# Substitutions in a nanobody modelled against an integrase DNA-binding domain

The target was an integrase DNA-binding domain-containing protein from Enterobacteriaceae.

Target sequence: MGPTTKGPKTEGPKMAKIAKKLTDTEIKSTKPADKEINLFDGDGLILRIAPLSKRGKKNWYFRYAVPVTKKRTKVSLGTYPHLTLARARALRDEYLSLLANGIDPDLLPVD

Starting nanobody (both chains numbered sequentially): QVQLQESGGGLVQAGGSLRLSCAASGQTSSIEYMGWFRQAPGKEREFVALIHWRRGNTYYADSVQGRFTISRDNAETTVYLQMNSLKPEDTAVYYCAAIVRDTRPGGRLDFYWGQGTQVTVSS

Predicted structure:
Amino acid sequence: MGPTTKGPKTEGPKMAKIAKKLTDTEIKSTKPADKEINLFDGDGLILRIAPLSKRGKKNWYFRYAVPVTKKRTKVSLGTYPHLTLARARALRDEYLSLLANGIDPDLLPVD
Amino acid sequence: QVQLQESGGGLVQAGGSLRLSCAASGQTSSIEYMGWFRQAPGKEREFVALIHWRRGNTYYADSVQGRFTISRDNAETTVYLQMNSLKPEDTAVYYCAAIVRDTRPGGRLDFYWGQGTQVTVSS
Repeated sequence: MGPTTKGPKTEGPKMAKIAKKLTDTEIKSTKPADKEINLFDGDGLILRIAPLSKRGKKNWYFRYAVPVTKKRTKVSLGTYPHLTLARARALRDEYLSLLANGIDPDLLPVD
Repeated sequence: QVQLQESGGGLVQAGGSLRLSCAASGQTSSIEYMGWFRQAPGKEREFVALIHWRRGNTYYADSVQGRFTISRDNAETTVYLQMNSLKPEDTAVYYCAAIVRDTRPGGRLDFYWGQGTQVTVSS
């Protein structure tokens, strides 16, 4: 028996509290720093802001569990601002629909 | 809305073949994909195969790759599943699906389902 008495982590991918959604103002005003920044819109949608050393590029990702293997993974959706917040949310919702029906979003091409 | 009707299920011996059909009706011009899913007793429904309606690209679950072939007839708005080298593990209710991109805000995909056709593979 180990020295710790901590219970298992119970955090799931689902938010238990009201989560703040991103806004375009928040995205535009978040400046790159010396380390990577991740902004969360919920339901697996993440905007990753690269460090200044990598020119602070802003890339959208969708994080999910693969239906068959249940492995956690992520896929790139595209670069902000070419892929707008509204379009990134639409892709996330499309991918959630695929996942709800057992289809890995990475199987199908993004239009 | 899209309505789907499957046919072609039945009882077959292991190693045998079956061909399923699914005819779509209603607002079929909005279909992006058609395909097949299956559900065995006590298991979750699982993806089997999809075909992109306009382009014809096909996609398969690993468990059926090389044994099953999805195809389409655009004039009849009908999708087919040719199932070869059938195994007892393929026994399930097979459901036709049509996937339509929702144009409303939110970007969701709408799934339409048939009633299912039973496939039973005996050893």

All structures and binding outcomes below were predicted by computation rather than measured.

## 1. Gly107Lys and Leu109Thr

The CDR3 substitutions Gly107Lys and Leu109Thr were predicted to be tolerated, and the starting sequence remained the working design. Gly107 had formed a backbone hydrogen bond with target Glu94, whereas lysine found no stable partner. Leu109 had rested against helical target residues Glu94, Ser97 and Leu98; threonine instead hydrogen-bonded to target Glu94. The nanobody shifted and its Arg101 reached target Leu108, which may have offset the losses.

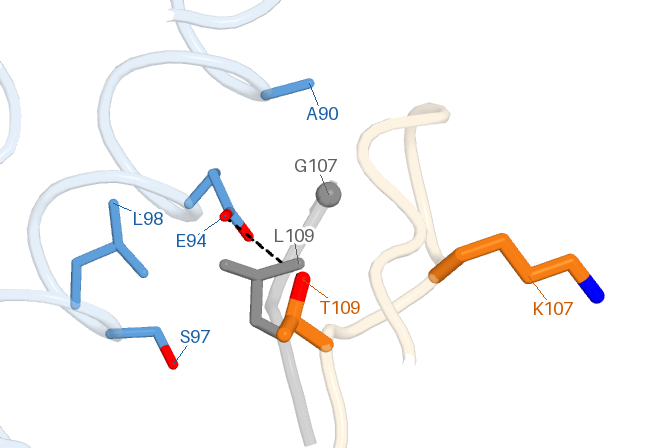
Leu109Thr and Gly107Lys near target Glu94, Ser97 and Leu98, with old side chains gray, new ones orange and target residues blue. In every panel, a dashed line is a polar contact in that particular model; a bond that most other predictions lack is treated as absent in the text.

## 2. Arg101Pro, Pro105Arg and Leu109Tyr

Together, Arg101Pro, Pro105Arg and Leu109Tyr had a negative predicted effect. Proline removed the salt bridge between Arg101 and target Glu94, and position 105 made no lasting contact with either side chain. Tyr109 kept most of leucine's contacts and added a hydrogen bond to target Glu94. The missing charge pair was a plausible cause, although it was not tested alone.

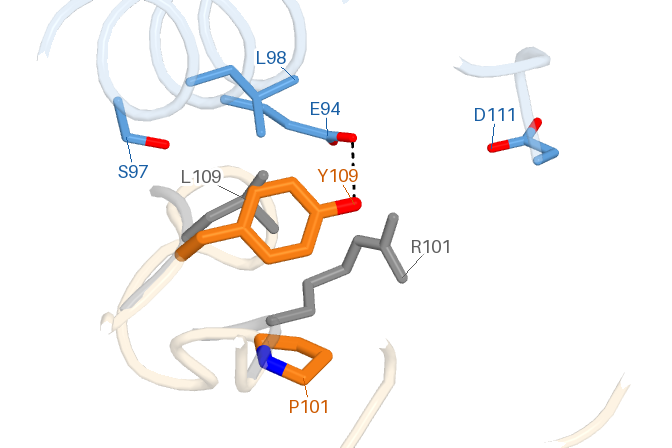
Leu109Tyr and Arg101Pro with target Glu94, Ser97, Leu98 and Asp111.

## 3. Pro105Arg, Leu109Phe and Phe111Val

The mutant carrying Pro105Arg, Leu109Phe and Phe111Val was predicted to bind less well than the working design. Arg105 again found no partner. Phe109 reached target Leu108 but lost leucine's packing and backbone hydrogen bond with target Ser97. Val111 kept target Asn101 and Ile103 but fell short of target Leu98. The CDR2 residues Leu50 and Tyr59 also lost contacts, so the cost may have been spread across the interface.

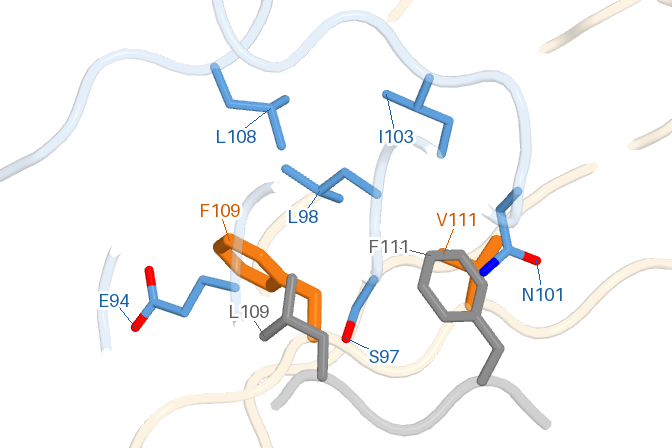
Leu109Phe and Phe111Val with target Glu94, Ser97, Leu98, Asn101, Ile103 and Leu108.

## 4. Tyr33Phe, Tyr59Arg and Phe111Ile

Tyr33Phe, Tyr59Arg and Phe111Ile were jointly predicted to be advantageous, and this mutant became the working design. In CDR1, Phe33 added target Pro109 to tyrosine's contact with target Leu108. In CDR2, Arg59 gave up target Leu108, stayed against target Leu107 and Pro109, and hydrogen-bonded to the backbone of target Asp106. Arginine suits such a site, with an aliphatic stem for packing and a tip that donates hydrogen bonds.

Ile111 preserved phenylalanine's contacts with target Leu98, Asn101 and Ile103. Elsewhere, binder Leu50 and Asn57 settled against target Pro109, and binder Glu32 was no longer near the like-charged target Asp111. No single substitution could be credited.

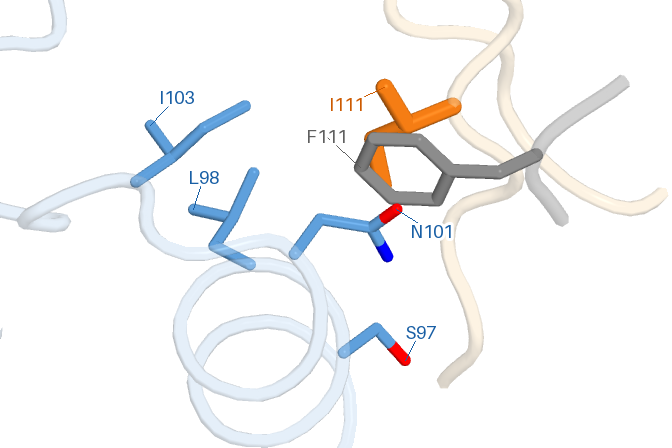
Phe111Ile with target Ser97, Leu98, Asn101 and Ile103.

## 5. Leu50Tyr and Ile111Val

Combining Leu50Tyr with Ile111Val was predicted to be severely damaging. Leu50 had touched only target Pro109, while tyrosine also reached target Leu107 and Leu108. Val111 lost target Leu98. The contacts did not readily explain so large a decline, though the bulky phenol may have crowded the target loop.

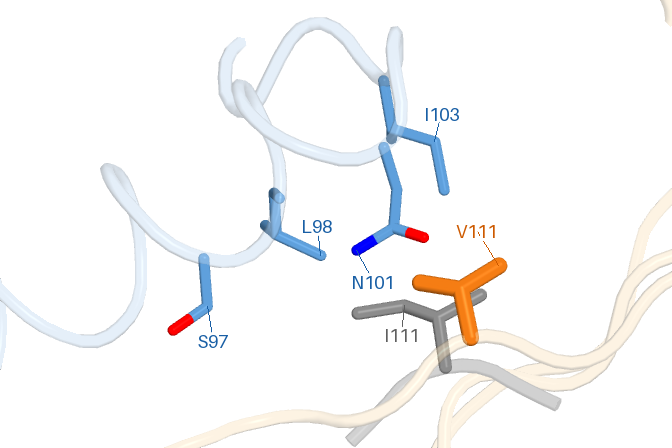
Ile111Val with target Ser97, Leu98, Asn101 and Ile103.

## 6. Leu50Met, Arg59Thr and Arg101Tyr

The predicted effect of Leu50Met, Arg59Thr and Arg101Tyr was negative. Met50 extended leucine's reach to target Leu108. The shorter Thr59 hydrogen-bonded to the backbone of target Leu107 instead of target Asp106, and no longer packed against the former. Tyr101 only grazed target Glu94, which lost both its salt bridge and its backbone bond to binder Gly107. Removing the two arginines probably outweighed the added packing.

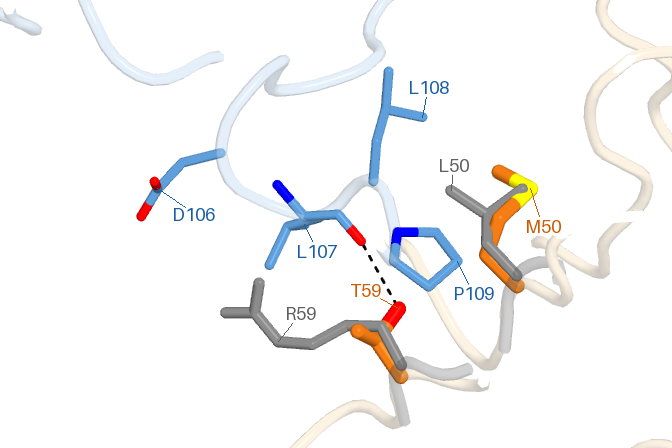
Arg59Thr and Leu50Met with target Asp106, Leu107, Leu108 and Pro109.

## 7. Leu50Val, Asn57Thr and Leu109Gln

Leu50Val, Asn57Thr and Leu109Gln produced a strongly negative predicted effect. Val50 still met target Pro109, but Thr57 scarcely did, and binder Arg59 lost that contact. The polar Gln109 stayed beside target Glu94 while relinquishing leucine's contact with target Leu98. Thinner nonpolar packing at both the loop and the helix may have been responsible.

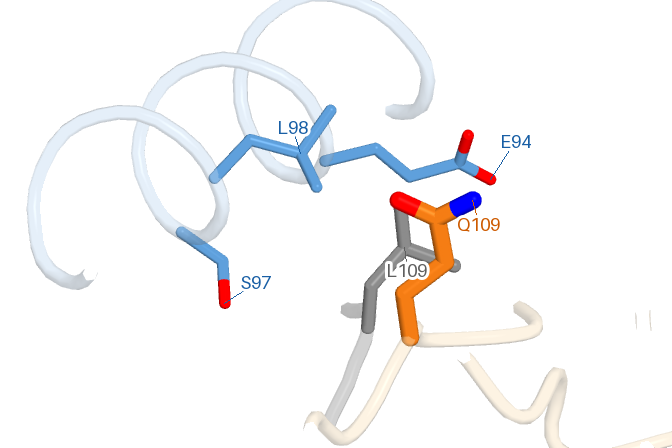
Leu109Gln with target Glu94, Ser97 and Leu98.

## 8. Arg108Gly and Ile111Val

For Arg108Gly with Ile111Val, the predicted effect was positive, and both were carried into the working design. Arg108 had only brushed target Glu94 and Ser97, so glycine sacrificed little and may have let CDR3 settle differently. Val111 kept target Asn101 and Ile103 but not Leu98. Binder Glu44 gained target Val68 and binder Leu50 gained target Leu107, while binder Gly107 lost its backbone bond to target Glu94.

Mutant 5 had introduced Ile111Val into the same parent, so the opposite outcomes suggested that Leu50Tyr was harmful, that Arg108Gly was helpful, or both.

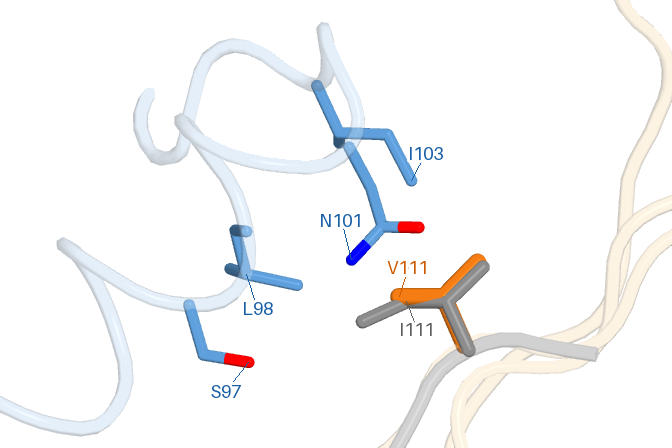
Ile111Val beside target Ser97, Leu98, Asn101 and Ile103.

## 9. Leu50Ala, Ile99Leu and Leu109Gln

The set Leu50Ala, Ile99Leu and Leu109Gln was predicted to be highly damaging. Ala50 retained target Pro109 but could not reach target Leu107. In CDR3, Leu99 added target Leu108 to isoleucine's partners, target Leu98 and Ile103. Gln109 reproduced leucine's contacts, but placed an amide against the nonpolar target Leu98. Binder Trp113 also lost a hydrogen bond to target Asn101. Reduced hydrophobic burial was a possible explanation.

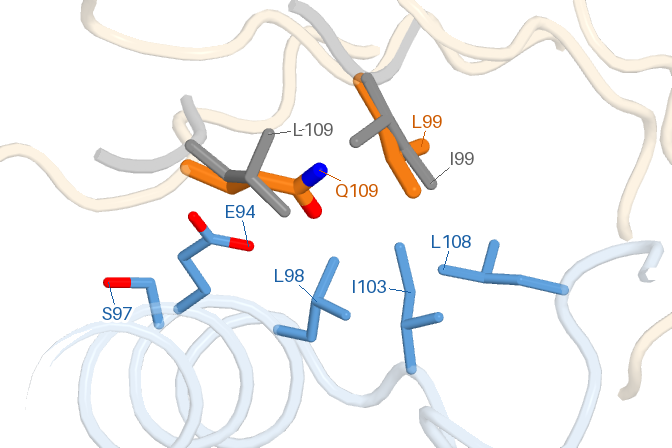
Leu109Gln and Ile99Leu with target Glu94, Ser97, Leu98, Ile103 and Leu108.

## 10. Asn57Leu, Arg101Asn and Leu109Glu

Asn57Leu, Arg101Asn and Leu109Glu were together predicted to be damaging. Leu57 exchanged asparagine's hydrogen bond to target Asp111 for broader packing along target Pro109, Val110 and Asp111. Asn101 could not maintain the salt bridge to target Glu94, while Glu109 brought a negative charge close to that same residue and lost target Ser97 and Leu98. Attraction had apparently given way to repulsion.

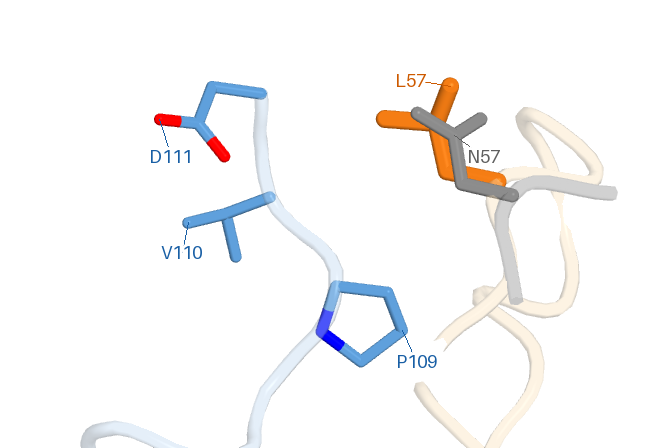
Asn57Leu with target Pro109, Val110 and Asp111.

## 11. Phe33Tyr, Asn57Thr and Leu109Tyr

A large negative effect was predicted for Phe33Tyr, Asn57Thr and Leu109Tyr. Tyr33 lacked the contact that phenylalanine now made with target Val110. Thr57 lost target Pro109 and merely touched target Asp111, without a hydrogen bond. Tyr109 matched leucine's contacts, but binder Ile99 lost target Leu98 and binder Trp113 lost its bond to target Asn101, perhaps because the larger ring displaced its neighbors.

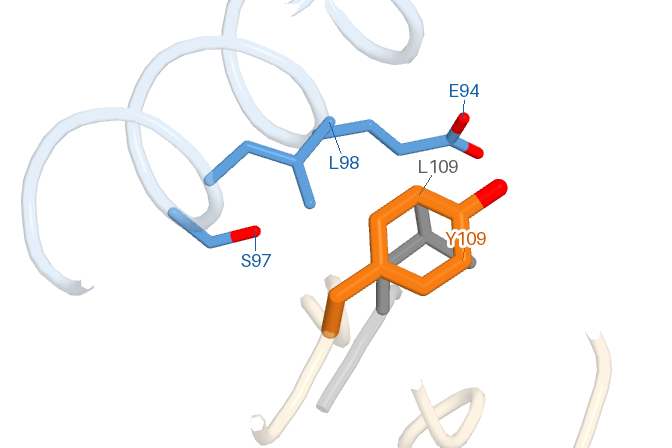
Leu109Tyr with target Glu94, Ser97 and Leu98.

## 12. Phe33Tyr, Asn57Thr and Val111Phe

With Phe33Tyr, Asn57Thr and Val111Phe, predicted binding fell sharply. Tyr33 again lost target Val110, and Thr57 made no persistent contact. Phe111 reached beyond valine to target Ser97 and Leu98, but binder Ile99 and Leu109, respectively, lost packing with target Leu98 and a hydrogen bond to target Ser97. The substitutions shared with mutant 11 were suspect, although the ring at position 111 may also have contributed.

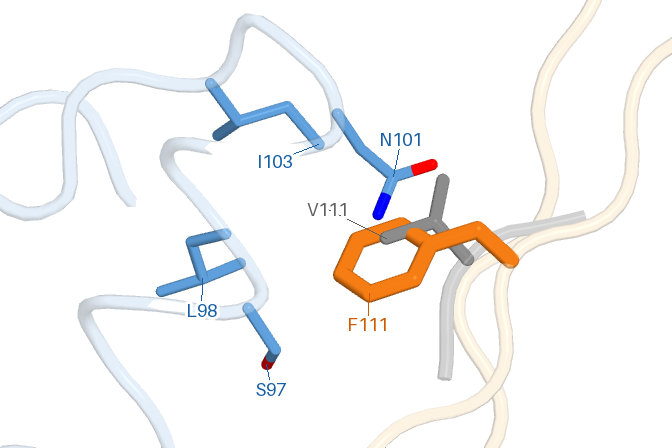
Val111Phe with target Ser97, Leu98, Asn101 and Ile103.

## 13. His52Ile and Val111Ser

The pair His52Ile and Val111Ser was predicted to be strongly damaging. In CDR2, Ile52 sat against target Pro109, which histidine had only skimmed. Ser111 replaced valine's packing against target Asn101 and Ile103 with a hydrogen bond to the former. The nanobody moved, and its Leu50 and Asn57 lost target Pro109. A small hydroxyl side chain was probably a poor substitute for nonpolar cover of target Ile103.

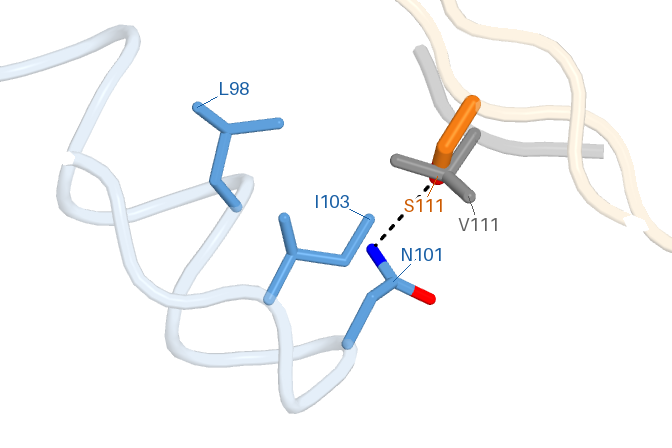
Val111Ser with target Leu98, Asn101 and Ile103.

## 14. His52Trp, Arg55Asp and Val111His

Introducing His52Trp, Arg55Asp and Val111His had a markedly negative predicted effect. Asp55 lost arginine's contact with target Asp111, as might be expected between two acids. His111 added packing with target Leu98 and a hydrogen bond to target Asn101. Trp52 engaged target Pro109, but the binding orientation changed and binder Leu50 and Asn57 again lost that proline. Greater nonpolar bulk at position 52 may have displaced them in both mutants.

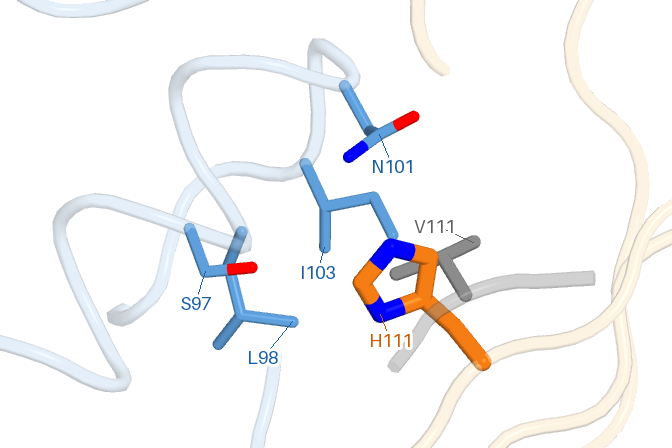
Val111His with target Ser97, Leu98, Asn101 and Ile103.

## 15. Leu50Ser, Arg55His and Asn57Gln

The CDR2 substitutions Leu50Ser, Arg55His and Asn57Gln were predicted to be damaging. Ser50 hydrogen-bonded to the backbone of target Leu107 but abandoned leucine's packing against that residue and target Pro109. His55 remained beside target Asp111, though histidine is mostly uncharged at neutral pH. Gln57 kept target Pro109 without asparagine's bond to target Asp111. The new polar contact seemingly did not compensate for these losses.

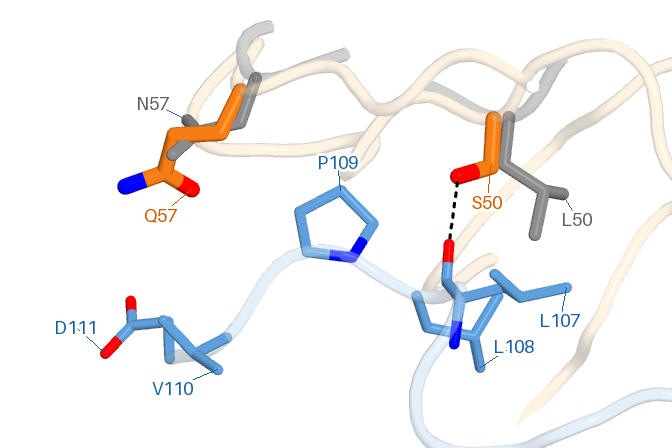
Asn57Gln and Leu50Ser with target residues Leu107 through Asp111.

## 16. Phe33Ser, Arg55Tyr and Ile99Trp

Phe33Ser, Arg55Tyr and Ile99Trp were predicted to be severely damaging in combination. No reliable binding arrangement emerged, so new contacts could not be assigned. Previously, Phe33 had covered target Leu108, Pro109 and Val110, Arg55 had met target Asp111, and Ile99 had fitted against target Leu98 and Ile103. Serine may have left a cavity, and tryptophan may have overfilled its site.

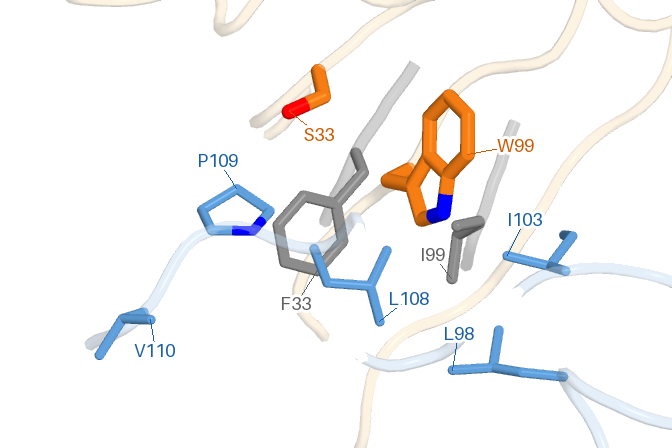
Ile99Trp and Phe33Ser with target Leu98, Ile103, Leu108, Pro109 and Val110.

## 17. Arg59Tyr and Val111Phe

Restoring two starting residues through Arg59Tyr and Val111Phe gave a large negative predicted effect. Tyr59 gained target Leu108 but lost target Leu107 and the hydrogen bond to the backbone of target Asp106. Phe111 added target Leu98. The nanobody repositioned, separating its Phe33, Glu44 and Leu50 from target Pro109, Val68 and Leu107, respectively. The result supported the earlier changes at positions 59 and 111 as a pair, without distinguishing their contributions.

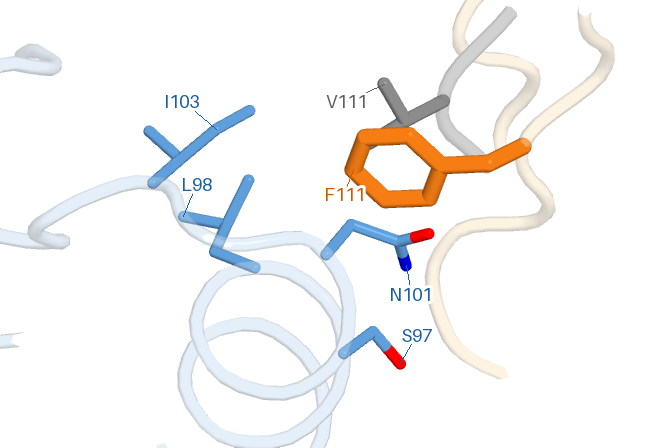
Val111Phe beside target Ser97, Leu98, Asn101 and Ile103.

## 18. Asn57Ala and Thr58Gln

Asn57Ala and Thr58Gln were predicted to be neutral, and the working design was retained. Ala57 stayed against target Pro109 without the hydrogen bond to target Asp111, and position 58 remained peripheral. That bond therefore appeared dispensable, making its loss an unlikely sole cause of earlier declines.

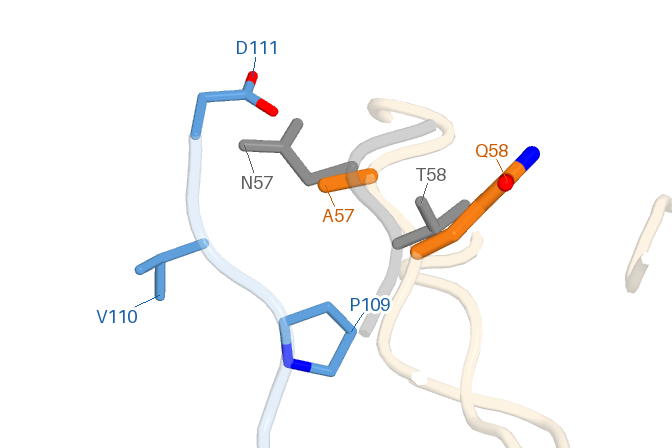
Asn57Ala and Thr58Gln with target Pro109, Val110 and Asp111.

## The resulting design and what the target favored

Mutant 8 was the best design overall, differing from the start by Tyr33Phe, Tyr59Arg, Arg108Gly and Phe111Val. It was predicted to bind far better than the starting nanobody, although its modelled interface carried only moderate confidence.

Final sequence: QVQLQESGGGLVQAGGSLRLSCAASGQTSSIEFMGWFRQAPGKEREFVALIHWRRGNTRYADSVQGRFTISRDNAETTVYLQMNSLKPEDTAVYYCAAIVRDTRPGGGLDVYWGQGTQVTVSS

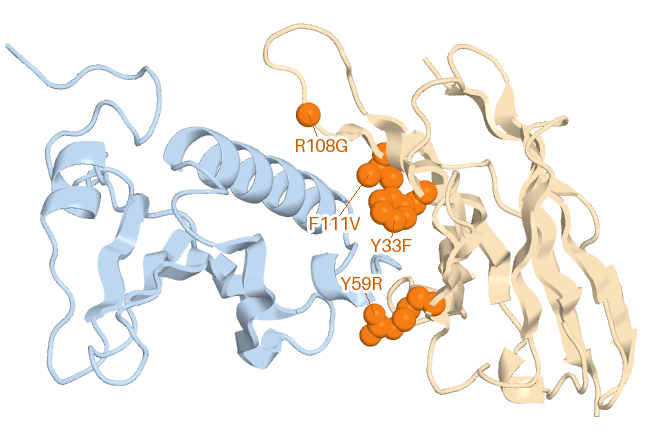
The whole final complex, with the target pale blue, the nanobody pale orange and side chains that differ from the start as orange spheres.

The predictions favored nonpolar cover of the target segment from Leu107 to Val110, supplied by an aromatic Phe33, a medium-sized Leu50 and framework Phe47. Beside them, Arg59 combined packing with a hydrogen bond to the backbone of target Asp106. Position 57 accepted asparagine or alanine, both in contact with target Pro109, while Arg55 lay against the acidic target Asp111.

Around target Leu98, Asn101 and Ile103, the predictions favored compact aliphatic residues at binder positions 99, 109 and 111, supported by framework Phe37 and Trp113. Valine or isoleucine suited position 111. Leucine was retained at 109, where only threonine appeared in a tolerated mutant, one with a shifted orientation. Target Glu94 appeared to want the positive charge of binder Arg101, whereas binder position 108 needed no side chain.

Because substitutions were always combined, the cautions are inferences. The predictions argued against removing Arg101, placing acids near target Glu94 or Asp111, resizing Leu50, introducing threonine at 57 or large nonpolar residues at 52, and returning to an aromatic or adopting a polar residue at 111. Additional contacts from a larger side chain were repeatedly a poor guide to predicted binding, particularly when its neighbors lost their own.